Substitutions in a nanobody designed against an arsR-type HTH protein

The target is an HTH arsR-type domain-containing protein from a Patescibacteria bacterium.

Target sequence: MTIKYLEKIFKSLATRKRLEIIKLLTTQGGMSVSDIANRIKLSLKSTSKHLIVLRQAGFLDREQKQYDALYSLAADLSSHERYLLKLVSD

Starting nanobody, numbered sequentially along the chain: QVQLVESGGGLVQAGGSLRLSCAASGSILSSGANGWYRQAPGKQRELVATIYRDNFAFYADSVKGRFTISRDNAKNTVYLQMNSLKPEDTAVYYCRHAERRSGRVLAYWGQGTQVTVSS

The predicted pose of the binder on its target:
Amino acid sequence: MTIKYLEKIFKSLATRKRLEIIKLLTTQGGMSVSDIANRIKLSLKSTSKHLIVLRQAGFLDREQKQYDALYSLAADLSSHERYLLKLVSD
Amino acid sequence: QVQLVESGGGLVQAGGSLRLSCAASGSILSSGANGWYRQAPGKQRELVATIYRDNFAFYADSVKGRFTISRDNAKNTVYLQMNSLKPEDTAVYYCRHAERRSGRVLAYWGQGTQVTVSS
Repeated sequence: MTIKYLEKIFKSLATRKRLEIIKLLTTQGGMSVSDIANRIKLSLKSTSKHLIVLRQAGFLDREQKQYDALYSLAADLSSHERYLLKLVSD
Repeated sequence: QVQLVESGGGLVQAGGSLRLSCAASGSILSSGANGWYRQAPGKQRELVATIYRDNFAFYADSVKGRFTISRDNAKNTVYLQMNSLKPEDTAVYYCRHAERRSGRVLAYWGQGTQVTVSS
């Protein structure tokens, strides 16, 4: 594991709203962008930007359902990602 | 073609316990995200628990401290031990396996097992 990888991971989690999204998804399973936005009290645009950051860091998966996209915790998480998610969800 | 079969559901009094099993037709439960969801009548399906490699597990707030998810890779089976059951736990419980394959997320579901908790 590299320092560059760690930087990417920590930066992806270094926003209160992204930590709220992570905590929400550890207990709720897959959610649409609109449902997440309502729960964290942000616009659809801002919520979507946060979700993209978390997905690109490897924390989330995106499933396209006909007219909705659902985000959930990634099906395959590294050991470090699992540990960090546990810290946030506890 | 992966098949997941749930068993262990039934009728139980409040405060009781049940253990659900999810058997897989192949050796898939050692990786990916393996978990339990439930759906009560008229409600959306909700997460109960998910287990990853090295026995990392996440639980819905409503079941933390009462339910325990576990895995036996030799038997290709995931378990849900449900203790201190409440009428609110009444639902059809579904086993789910999710993995990434060729850059895609593939999700597999069982047919469900009914759990009914009477007061």

All structures and binding effects described here are computed, and none is measured.

The first design, D54E+A98K, is predicted to bind better than the starting nanobody. In CDR3, A98 only grazes target A75, whereas K98 keeps against it, forms a salt bridge with target D61, and hydrogen-bonds to target S72 and the L73 backbone. In CDR2, E54 preserves the salt bridge to target R82. The lysine probably supplies the gain, although it is not tested alone. This design becomes the reference, the best so far, on which later substitutions are made.

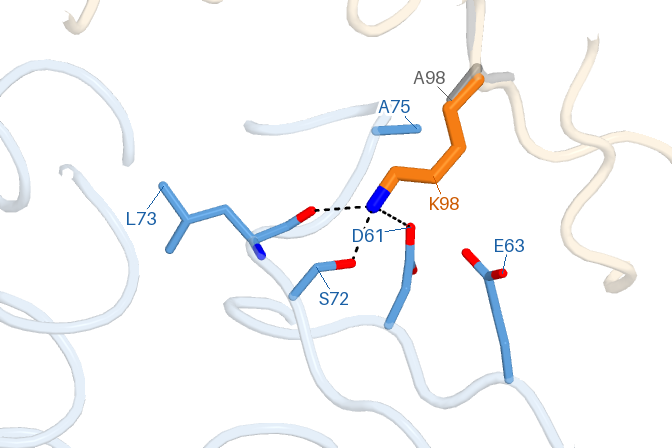
A98K beside target D61, E63, S72, L73 and A75, with the old side chain gray, the new one orange and target residues blue. Here and below, any dashes link polar atoms that lie close in one sampled model; the text counts only contacts that most of the models share.

With R100Y, in CDR3, predicted binding is worse. The tyrosine trades a salt bridge with target D61 for a hydrogen bond, and also contacts target A75 and D76. These added contacts apparently do not compensate for replacing a flexible cation with a bulky, neutral ring beside acidic residues.

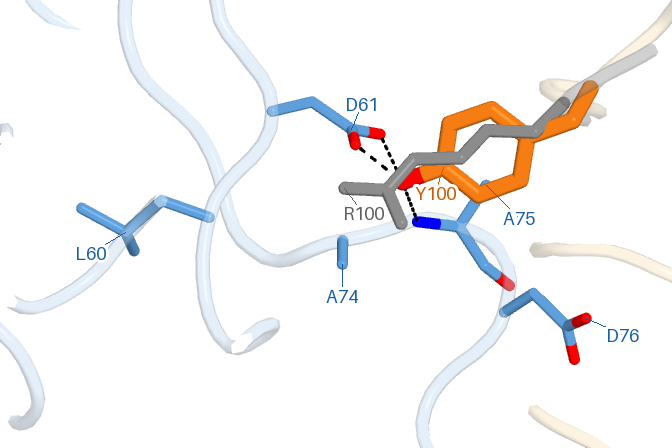
R100Y with target L60, D61, A74, A75 and D76.

F56Q+K98N is predicted to bind far worse, and no reliable complex emerges. The design removes both the CDR2 ring lying against target R82, Y83 and K86 and the lysine that reaches target D61. Either loss could be responsible.

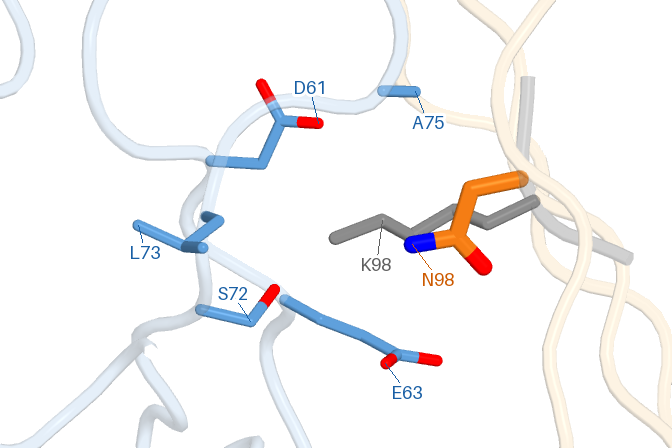
K98N with target D61, E63, S72, L73 and A75.

A33M+A57P is expected to bind worse. In CDR1, M33 turns a marginal contact with target A75 into packing and a backbone hydrogen bond, while P57 in CDR2 retains the backbone bond to target K86. Binder V105 loses contact with target E63, but the contacts do not clearly explain the decline.

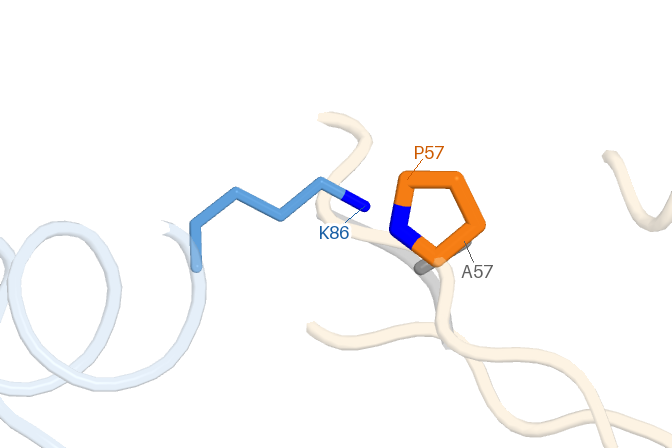
A57P with target K86.

For Y52L+A57G, both in CDR2, predicted binding is far worse. Y52 hydrogen-bonds to the backbone of target A74 and rests against A75, L77 and R82, whereas leucine, smaller and without a polar group, keeps only the R82 contact. G57 also loses the backbone bond to target K86, so both substitutions may contribute.

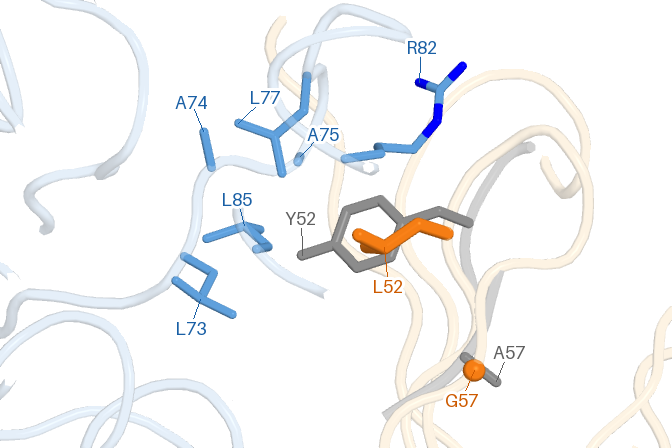
Y52L+A57G with target L73, A74, A75, L77, R82 and L85.

G32T+K98E is predicted to bind far worse, with no dependable binding geometry. G32, in CDR1, has little contact to lose, while E98 replaces the partner of target D61 with a like charge. Repulsion is a plausible cause, though the threonine may add to it.

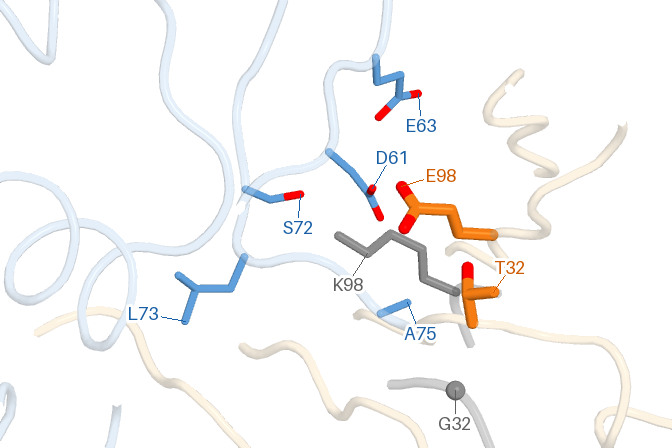
K98E+G32T with target D61, E63, S72, L73 and A75.

Y52W+R100Y is also expected to bind far worse and cannot be placed confidently on the target. It enlarges the ring beside target A74 to L77 and removes a salt bridge to target D61. Because R100Y is unfavorable alone, this result cannot be assigned to the tryptophan.

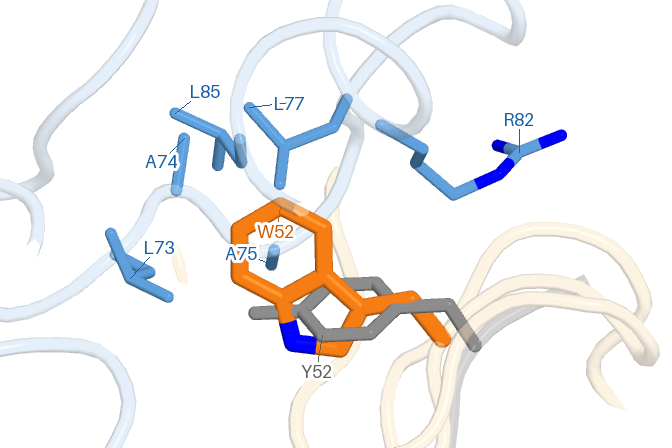
Y52W, laid onto the earlier design's pose, with target L73, A74, A75, L77, R82 and L85.

R100H leaves predicted binding about the same. Histidine replaces the salt bridge to target D61 with a hydrogen bond and sits against target D61 and D76. The salt bridge therefore seems dispensable, and the smaller ring may fit more easily than tyrosine does. The reference retains R100.

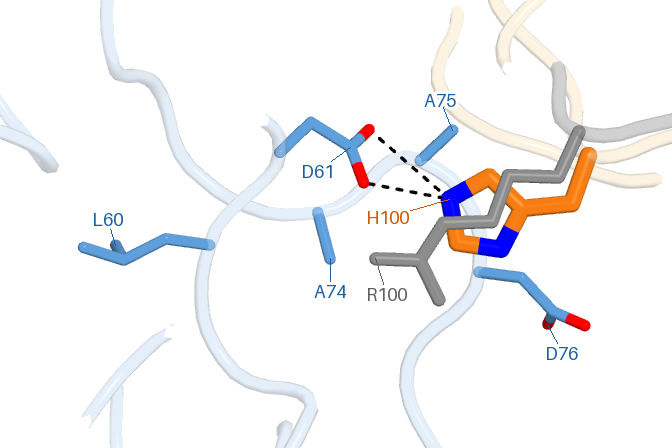
R100H with target L60, D61, A74, A75 and D76.

Y59F, in CDR2, makes no appreciable difference to predicted binding and is not adopted. Either ring only brushes target T26 and T27, so the hydroxyl probably matters little. Elsewhere, binder Y52 loses its hydrogen bond to target A74 without evident cost.

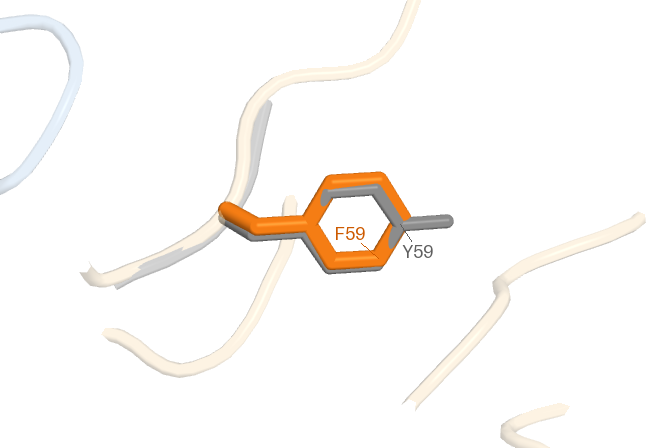
Y59F, with no target residue near enough to be drawn.

G32D+R100N is predicted to bind worse. N100 still hydrogen-bonds to target D61, but D32 finds no stable partner, and binder Y52 and F56 lose contacts with target A74, R82 and Y83. An added negative charge near the acidic target D76 may be unhelpful, though the two substitutions cannot be separated.

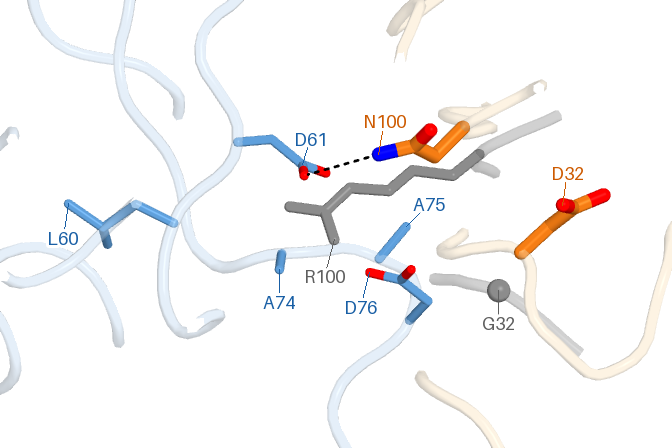
R100N+G32D with target L60, D61, A74, A75 and D76.

With A33N, the nanobody is predicted to bind better. Where alanine scarcely meets target A75, asparagine hydrogen-bonds to its backbone through both main chain and side chain. A small amide seems well suited to the exposed backbone of this target loop. The gain comes despite the loss of salt bridges from binder R96 to target E63 and from binder K98 to target D61. N33 joins the reference.

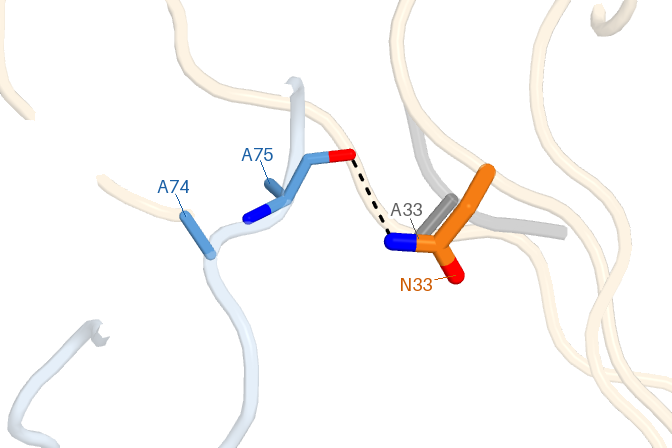
A33N with target A74 and A75.

Y52W+R53K is predicted to bind better still. W52 lies against target L73 and L77 and hydrogen-bonds to the backbone of both A74 and A75, giving up the tyrosine's contacts with target D76 and R82. Binder F58 gains contact with target L73, and binder R96 regains its salt bridge. Position 53 hardly touches the target with either residue, so the indole, which combines a broad nonpolar face with a hydrogen-bond donor, is the likelier source. Its earlier appearance came with Y100 and without N33, suggesting that context matters. Both substitutions enter the reference.

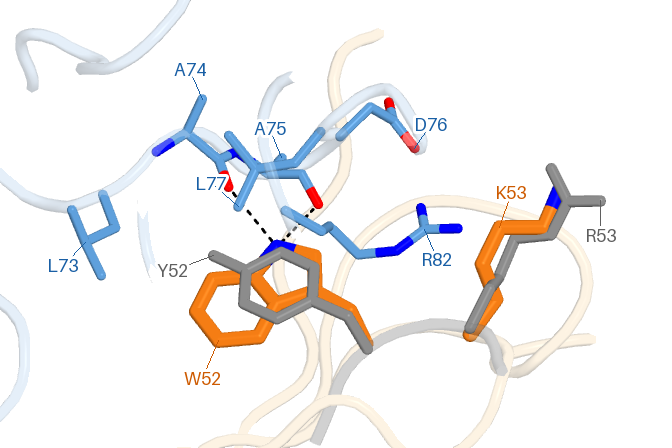
Y52W+R53K with target L73, A74, A75, D76, L77 and R82.

G32Y+F58Q makes predicted binding far worse. In CDR2, F58 covers target T26, L73, L85 and S89, whereas glutamine keeps only L85 and a hydrogen bond to S89. Y32 leans on target A75 and D76 but loses the glycine's backbone bond to D76. Poorer coverage of the two target leucines is a likely contributor.

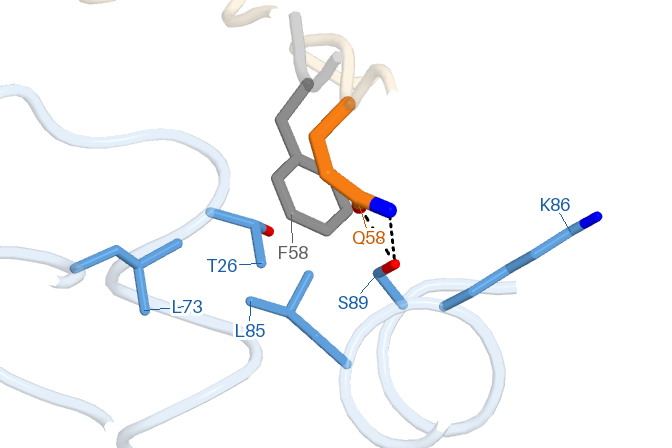
F58Q with target T26, L73, L85, K86 and S89.

F58R alone is expected to bind far worse, and the model finds no convincing placement. This isolates the importance of position 58. A charged side chain is presumably a poor match for the largely nonpolar patch around target L73 and L85.

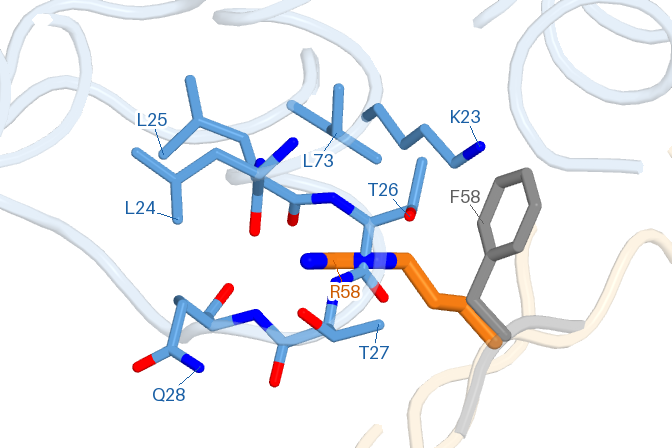
F58R, laid onto the earlier design's pose, with target K23, L24, L25, T26, T27, Q28 and L73.

For V105G, in CDR3, predicted binding is far worse. Valine rests against target D61 and E63, while glycine offers only a backbone hydrogen bond to R62 on the same target strand. Lost packing and a more flexible CDR3 could both account for this.

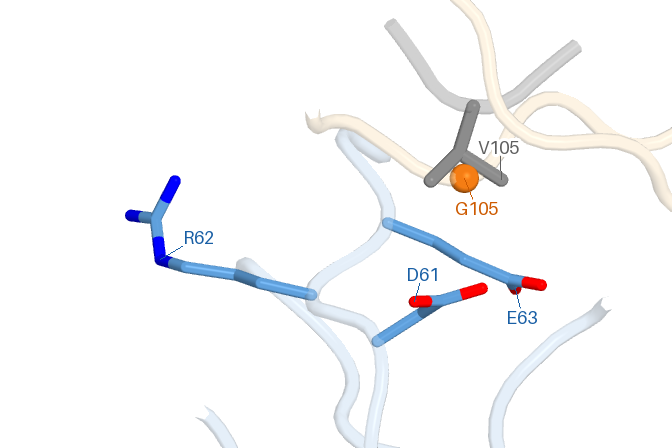
V105G with target D61, R62 and E63.

W52L+K98W is predicted to bind far worse, leaving the complex poorly defined. Leucine cannot reproduce the indole's hydrogen bonding to the target loop, and tryptophan cannot form the salt bridges that K98 now makes with target D61 and E63. Their separate costs are unknown.

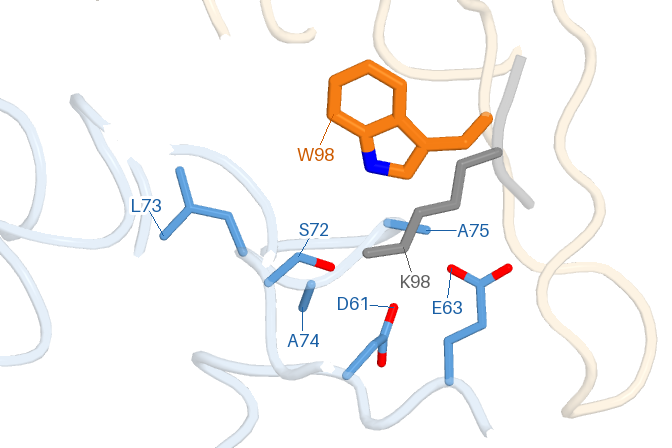
K98W with target D61, E63, S72, L73, A74 and A75.

G32P+R100K is expected to bind worse. K100 forms salt bridges with both target D61 and D76, but P32 loses the backbone bond to D76, and neighboring binder N33 loses its bonds to target A74 and A75. The rigid proline may distort CDR1, although it is not tested alone.

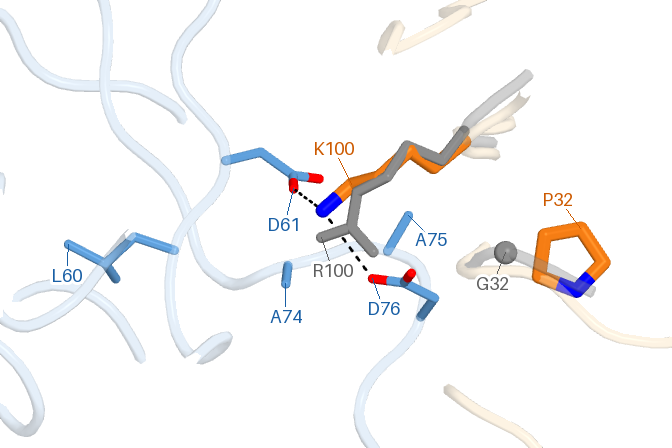
R100K+G32P with target L60, D61, A74, A75 and D76.

The best design overall carries A33N+Y52W+R53K+D54E+A98K. It has a confidently modelled interface and is predicted to bind far better than the starting nanobody.

Final sequence: QVQLVESGGGLVQAGGSLRLSCAASGSILSSGNNGWYRQAPGKQRELVATIWKENFAFYADSVKGRFTISRDNAKNTVYLQMNSLKPEDTAVYYCRHKERRSGRVLAYWGQGTQVTVSS

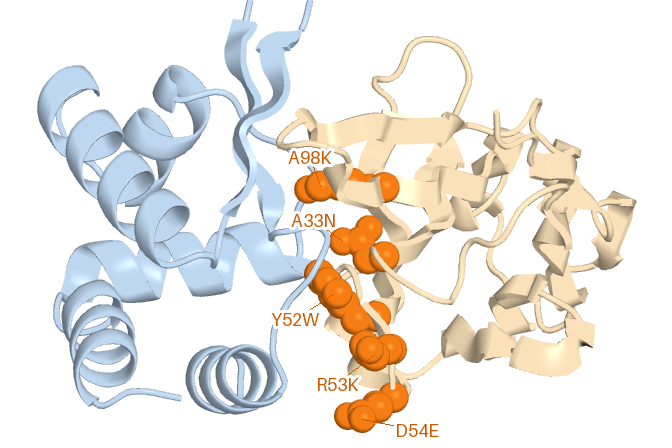
The final complex, with the target pale blue, the binder pale orange and side chains that differ from the start as orange spheres.

The predictions favor a binder that engages three parts of this target. On the acidic strand, target D61 and E63 are met by binder K98, supported by R96 and R100, with V105 supplying packing. Along the target loop from A74 to D76, backbone hydrogen bonds come from binder G32, N33 and W52, the last also covering target L73 and L77. On the helical surface, binder F58 covers target T26 and L85 as well as nearby L73, F56 lies against target R82 and K86, and E54 pairs with R82.

The predictions weigh most clearly against arginine at binder position 58, glycine at 105 and tyrosine at 100, each tested alone, whereas histidine at 100 and phenylalanine at 59 are tolerated. Every design that replaces G32 or K98, or puts leucine at 52, also fares worse, though always alongside another substitution. Additional contacts alone are no assurance of better predicted binding.